# Redesigning a nanobody against a Bacteroidales toxin

The starting design is a 124-residue nanobody (VHH) that sits across strands and loops of a Bacteroidales toxin, using all three of its binding loops (CDRs).

Target: MYICTDFETNTVATKEQVEDFLKRLKEKIKVFDIIFRDDRGKNLQTLATLEIAPIYRKKVVLDIEPEDYSEGPIVDTLNNMGEMWVFGKDVKGYEVYIKITLGHPDNSTICISFHIAEHPMNYPFKYRTL

Starting binder: QVQLVESGGGLVQAGGSLRLSCAASGRTSSIYYIGWFRQAPGKEREFVAAIRWNGRNTYYADSVKGRFTISRDNAKNTVYLQMNSLKPEDTAVYYCAARLVGYTGGGIEGYTYWGQGTQVTVSS

A model of the two together, with the target as the first chain:
Amino acid sequence: MYICTDFETNTVATKEQVEDFLKRLKEKIKVFDIIFRDDRGKNLQTLATLEIAPIYRKKVVLDIEPEDYSEGPIVDTLNNMGEMWVFGKDVKGYEVYIKITLGHPDNSTICISFHIAEHPMNYPFKYRTL
Amino acid sequence: QVQLVESGGGLVQAGGSLRLSCAASGRTSSIYYIGWFRQAPGKEREFVAAIRWNGRNTYYADSVKGRFTISRDNAKNTVYLQMNSLKPEDTAVYYCAARLVGYTGGGIEGYTYWGQGTQVTVSS
């Protein structure tokens, strides 16, 4: 029911908005760090499959570029998590789905999802130079 | 440039199996996904399955999960679609397509190179 109204969140950000988000994200991580939702089964299974230490995920997030943007902002009206942004990165050869919110201004940034992608991802700003 | 050639289509009884092949040539290092799509008469072309060129991620439409398996033979630059438990509803022209590294856009529109298609007919 309420999910149907959220289907109208067809916001494709401009590249400038993604660049601004990433700047704010990286600066906030420096001050407040980032938390990963390890209570999500797919997130923990991904650590096992990729054979990476939990801390390595922070390095992956800090390496996100505007070309990695896939979707967002997505407004989380159900969990009051603010705006969620989705990126895709290759990690150990796997396409990995990453969903992040800045969270409350005084609290840590939250990586809501960090798992092997379950669907092909779209990258609106990935550009072929050749 | 990338060239794609499908093969393996044909006529099969319901419940039967077929294996489609998609041979890629040219600048294959530029490939990000190989996908299979199908189009039945009077219908829009629809996604069936996709595989990362490196073989690591596979993706399936809900209508084919558990029946179809996509795989890649690295030595031959060939992607396969193993189709089991075929139904008359699977009757269509099947196309393979390539989505390249660094593309723009999304969905089916992001697939730049297409094969000619191979007919699959499932009789009851």

Numbering is sequential along each chain and follows no antibody scheme. Binder Tyr32, Tyr33, Asn57 and Tyr59 converge on target Glu95, while binder Arg52 forms a salt bridge with target Asp90. CDR3 meets the target loop at Asn122, Tyr127 and Arg128. All structures and outcomes here are computed, and none has been tested experimentally.

Each candidate is built on, and compared with, the best design so far, called the template.

## 1. Leu100Gly

Binder Leu100, in CDR3, only grazes target Arg128. Predicted binding after Leu100Gly is stronger, and this becomes the template.

Gly100 merely brushes target Leu130, but binder Ser30 now rests against that leucine and binder Tyr103 against target Asn122. Binder Tyr32 loses its hydrogen bond to target Glu95. Removing an underused bulky side chain may let the loops settle better.

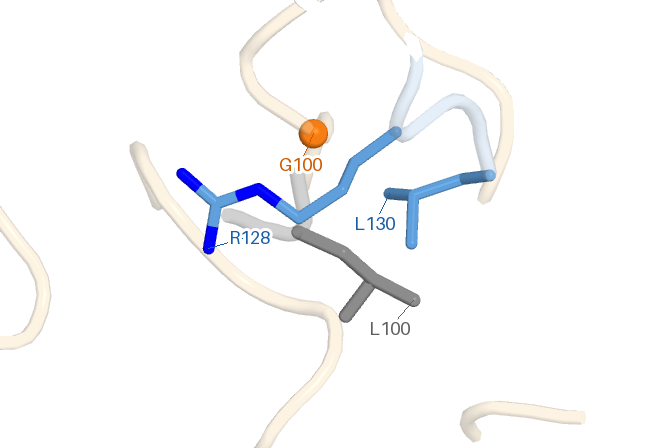
Leu100Gly, with the old side chain in gray, the new residue in orange, and target Arg128 and Leu130 in blue. Only one of the repeated predictions is pictured each time, with dashes for its possible hydrogen bonds; the text counts only contacts that most of the models share.

## 2. Ile31Arg/Asn57Leu

Binder Ile31, in CDR1, hardly reaches target Leu130. Asn57, in CDR2, lies against target Tyr94 and Glu95 and hydrogen-bonds to the latter's backbone. The model estimates that Ile31Arg/Asn57Leu greatly diminishes binding, so the pair is dropped.

No reliable pose emerges. Leucine cannot supply the side-chain hydrogen bond, which is a plausible cause, but either substitution could be responsible.

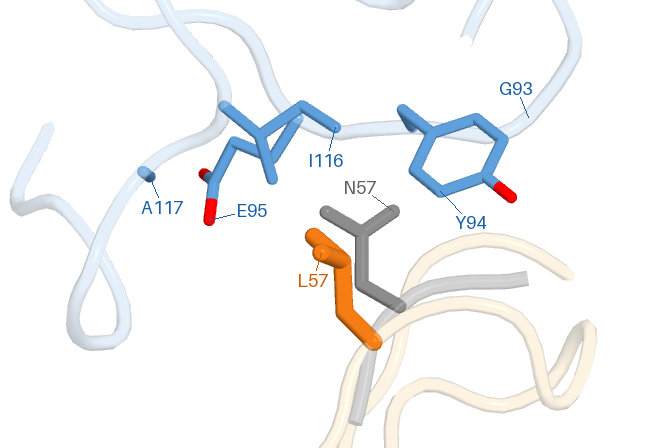
Asn57Leu beside target Gly93, Tyr94, Glu95, Ile116 and Ala117.

## 3. Tyr59His

Binder Tyr59, in CDR2, hydrogen-bonds to target Glu95 and covers target Ala117 through Pro120. Tyr59His is predicted to leave the binder about as potent, and the template stays.

The smaller ring keeps contact with target Glu118 through Pro120 and bonds to the Glu118 backbone. Binder Tyr33 loses some contacts, while binder Tyr32 picks up target Glu95, perhaps compensating.

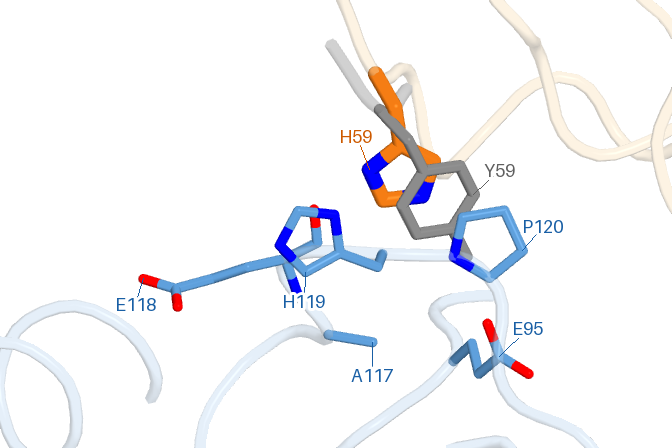
Tyr59His with target Glu95 and Ala117 through Pro120.

## 4. Tyr103Asn

Binder Tyr103, in CDR3, leans on target Asn122 and hydrogen-bonds to it. With Tyr103Asn, the modelled association seems to hold, and the template is unchanged.

Asn103 only skims target Tyr123 and Arg128, while binder Tyr32 gains contact with that tyrosine. The ring at 103 appears dispensable.

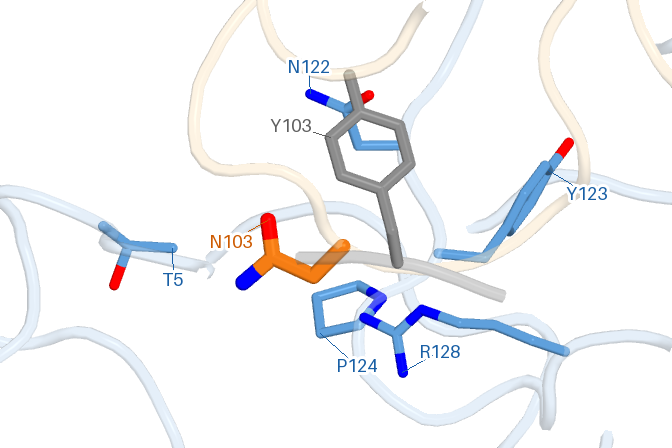
Tyr103Asn near target Asn122, Tyr123, Pro124 and Arg128.

## 5. Arg52Glu

Binder Arg52, in CDR2, supplies the salt bridge to target Asp90. The prediction marks Arg52Glu as probably a far worse binder, and it is discarded.

The model cannot place this candidate with confidence. Reversing the charge removes the bridge and likely introduces repulsion from target Asp90 and Glu95.

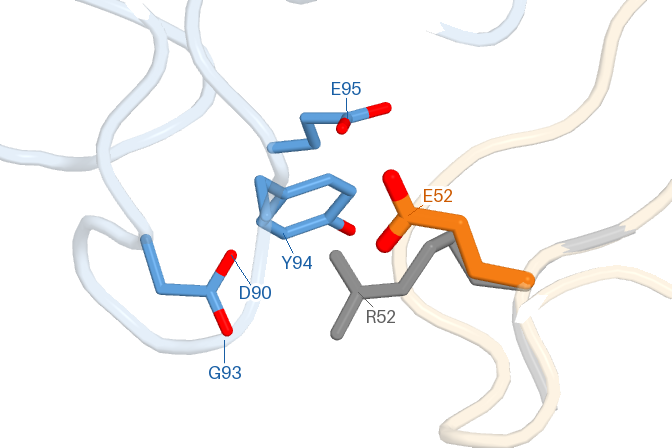
Arg52Glu laid onto the earlier design's pose, with target Asp90, Gly93, Tyr94 and Glu95.

## 6. Tyr33Phe

Binder Tyr33, in CDR1, sits against target Glu95 and Pro120, hydrogen-bonding to Glu95 and the Met121 backbone. When you put Tyr33Phe into the binder, predicted affinity falls sharply, so tyrosine stays.

There is no dependable pose to inspect. Phenylalanine lacks only the hydroxyl, which suggests that this group's hydrogen bonding is central to the interface.

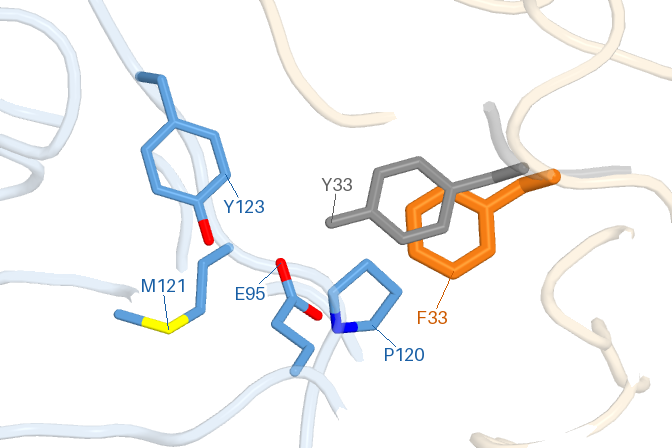
Tyr33Phe among target Glu95, Pro120, Met121 and Tyr123.

## 7. Tyr113Lys

Binder Tyr113, in CDR3, rests on target Leu130. Computed binding after Tyr113Lys is about the same, and the substitution is not kept.

Lysine still touches that leucine, plausibly through its hydrocarbon stem, so a ring seems unnecessary. Binder Tyr103 stops leaning on target Asn122.

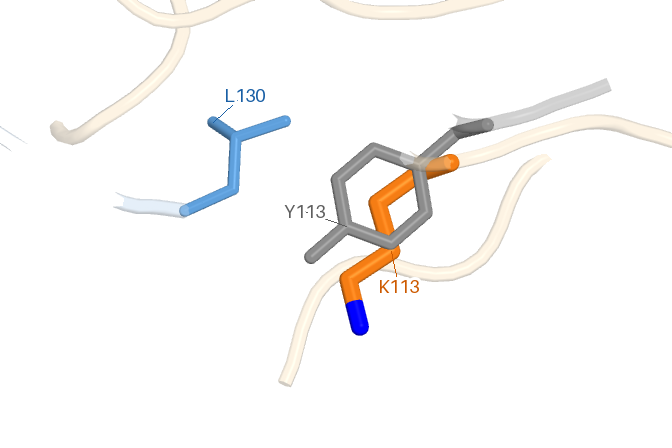
Tyr113Lys next to target Leu130.

## 8. Arg52Gln

This candidate puts a neutral amide in place of binder Arg52, the partner of target Asp90. The model estimates that Arg52Gln diminishes binding severely, so arginine remains.

Its placement is uncertain. Since neutral and acidic replacements both fail, repulsion alone is an insufficient explanation: the salt bridge itself probably matters.

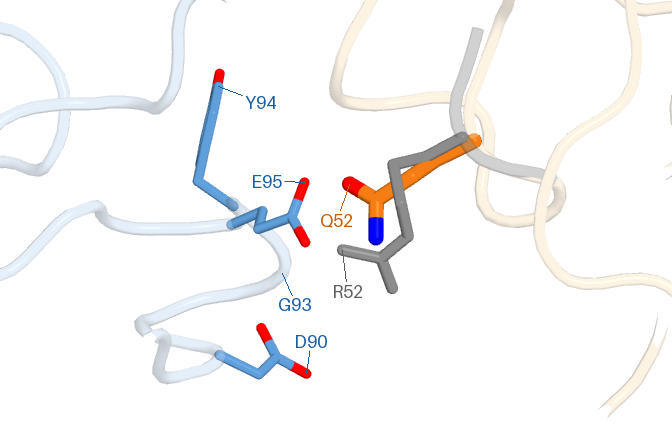
Arg52Gln with target Asp90, Gly93, Tyr94 and Glu95.

## 9. Tyr59His/Tyr103Gly

Binder Tyr59 spans target Glu95 and Ala117 through Pro120, while binder Tyr103 engages target Asn122. Tyr59His/Tyr103Gly renders the binder neither clearly more nor less potent in the prediction, and the template stands.

His59 again bonds to the target Glu118 backbone, and Gly103 scarcely meets target Asn122. Binder Tyr33 loses contacts, but new hydrogen bonds from binder Tyr32 to target Glu95 and binder Arg52 to the target Gly93 backbone may offset the losses.

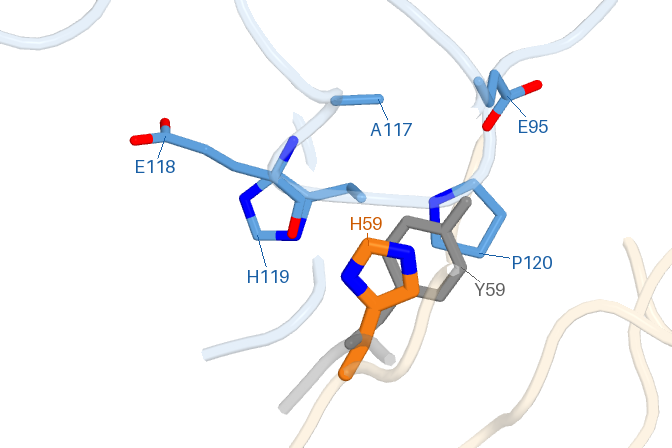
Tyr59His from this pair, with target Glu95 and Ala117 through Pro120.

## 10. Arg99Lys

Binder Arg99, in CDR3, hydrogen-bonds to target Asn122 and the Met121 backbone. With Arg99Lys, the predicted association seems to hold, and the template keeps arginine.

The shorter lysine retains only the Asn122 bond. Binder Tyr32 gains contacts with target Glu95 and Tyr123, possibly making up the difference.

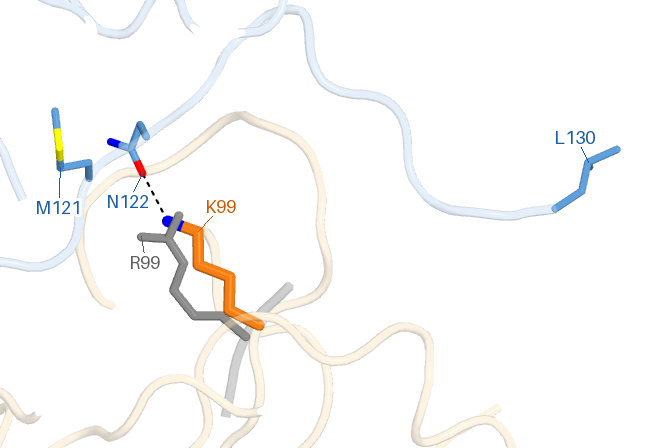
Arg99Lys near target Met121, Asn122 and Leu130.

## 11. Tyr113Arg

Here arginine replaces binder Tyr113, which lies against target Leu130. The model reads Tyr113Arg as probably a neutral change, and it is not adopted.

Arg113 keeps that contact and bonds to the leucine's backbone. The binder also gains contacts with target Lys126 and Arg128, while its Tyr103 eases off target Asn122. As with lysine, the position looks tolerant, and extra contacts need not bring improvement.

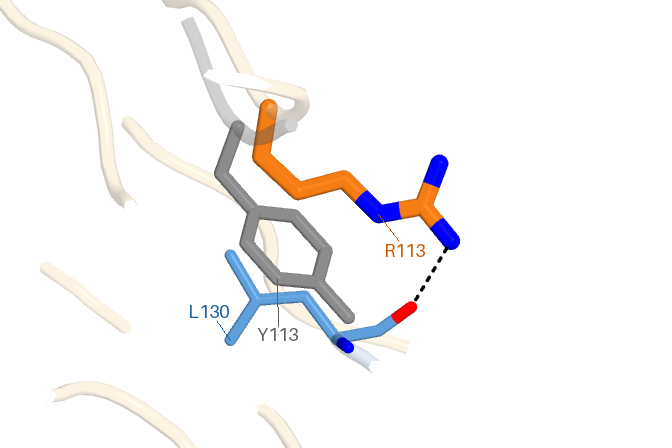
Tyr113Arg next to target Leu130.

## 12. Gly105Pro

Binder Gly105, in CDR3, hydrogen-bonds through its backbone to target Asn122. When you put in Gly105Pro, expected affinity falls steeply, and the candidate is set aside.

No trustworthy pose results. Proline lacks a backbone NH and cannot adopt many conformations open to glycine, so it may break the bond or distort the loop.

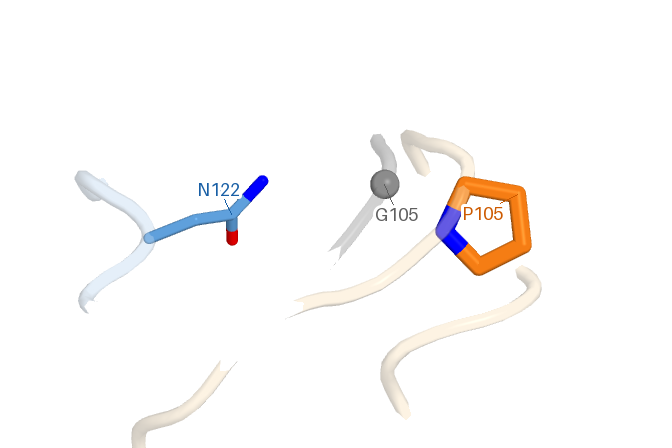
Gly105Pro beside target Asn122.

## 13. Gly55Thr/Val101Pro

Binder Gly55, in CDR2, has no consistent target contact, while Val101, in CDR3, touches target Tyr123 and Lys126. Predicted binding after Gly55Thr/Val101Pro is stronger, and both substitutions enter the template.

Thr55 nestles against target Asp90, Gly93 and Tyr94. Pro101 keeps valine's partners, reaches target Tyr127 and forms a backbone-to-backbone hydrogen bond with target Tyr123. Among other shifts, binder Arg52 adds a salt bridge to target Glu95. Threonine may fill a gap and proline may steady CDR3, but their contributions cannot be separated.

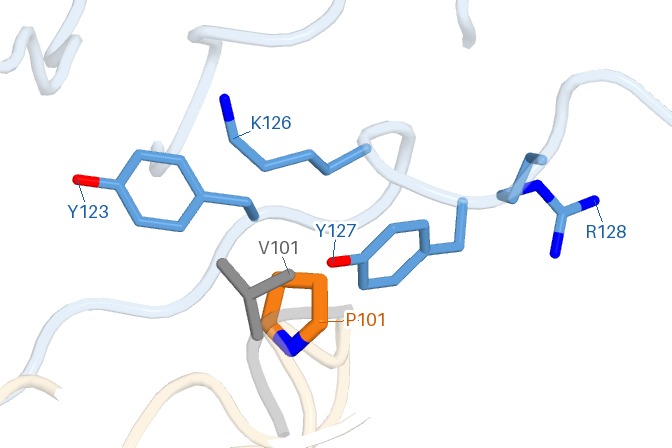
Val101Pro with target Tyr123, Lys126, Tyr127 and Arg128.

## 14. Gly110Pro

Binder Gly110, in CDR3, makes no lasting contact with the target. The model estimates that Gly110Pro boosts binding, so it is carried forward.

Pro110 makes no lasting contact either. Target Asn122 gains a hydrogen bond with the binder's Gly107 backbone and loses one with binder Arg99. This exchange does not obviously explain the gain, though proline may stiffen the loop in a useful shape.

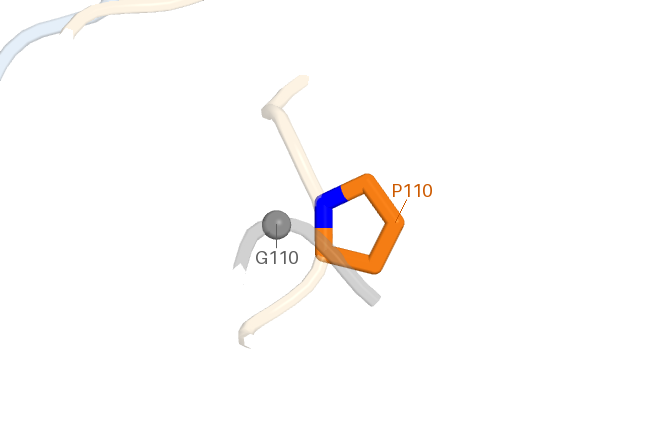
Gly110Pro, with no target residue close enough to be drawn.

## 15. Tyr59His/Tyr111Phe

Binder Tyr59 still links target Glu95 with Ala117 through Pro120, whereas Tyr111, in CDR3, has no stable target partner. Tyr59His/Tyr111Phe is predicted to render the binder less potent, and the template is retained.

His59 trades the bond to target Glu95 for one to the Glu118 backbone, and Phe111 stays unengaged. Binder Tyr33 loses packing against target Glu95 and Met121. Unlike in the earlier His59 candidates, binder Tyr32 gains no bond to Glu95. That may explain the difference, but Tyr111Phe could also be responsible.

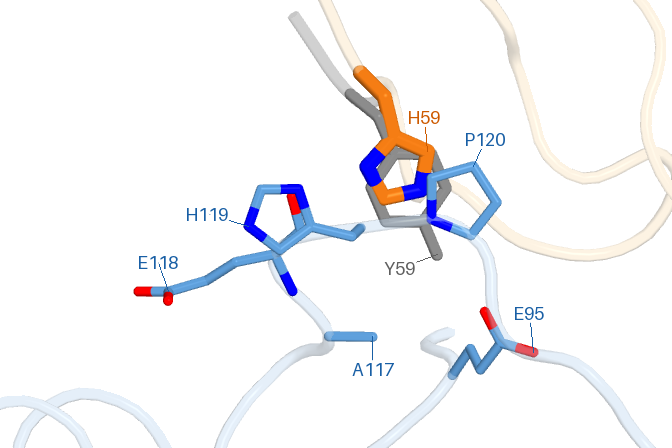
Tyr59His in this candidate, with target Glu95 and Ala117 through Pro120.

## The final design and what this target wants

The best design is candidate 14, carrying Gly55Thr/Leu100Gly/Val101Pro/Gly110Pro. It is predicted to bind far better than the start, with moderate confidence in the modelled interface.

Final binder: QVQLVESGGGLVQAGGSLRLSCAASGRTSSIYYIGWFRQAPGKEREFVAAIRWNTRNTYYADSVKGRFTISRDNAKNTVYLQMNSLKPEDTAVYYCAARGPGYTGGGIEPYTYWGQGTQVTVSS

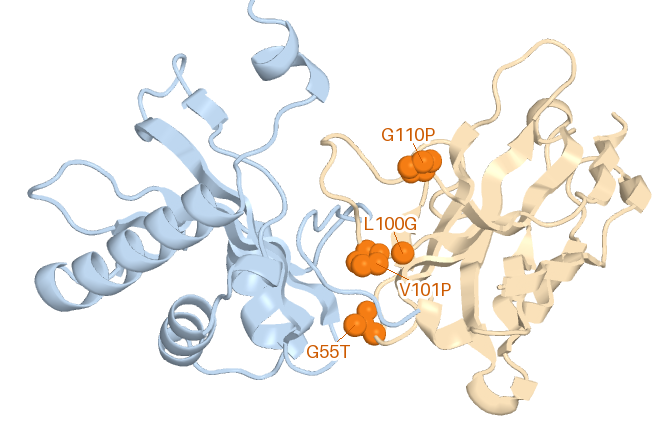
The final complex, with the target pale blue, the binder pale orange, and side chains that differ from the start as orange spheres.

The predictions favor a binder anchored on target Asp90 and Glu95, with positively charged arginine at binder position 52 and hydroxyl-bearing tyrosine at 33. Binder Asn57 and Tyr59 are the safer choices nearby, although the evidence against replacing them comes from paired substitutions.

Along the target loop from Met121 to Leu130, the predictions appear to favor a suitably shaped CDR3, with glycine at 100 and 105 and proline at 110. Binder Pro101 is favored together with Thr55 in CDR2. Binder positions 99, 103 and 113 accept the replacements tried without clear benefit. The changes to avoid are removing the charge at 52, removing the hydroxyl at 33, and placing proline at 105, where the binder's backbone meets target Asn122.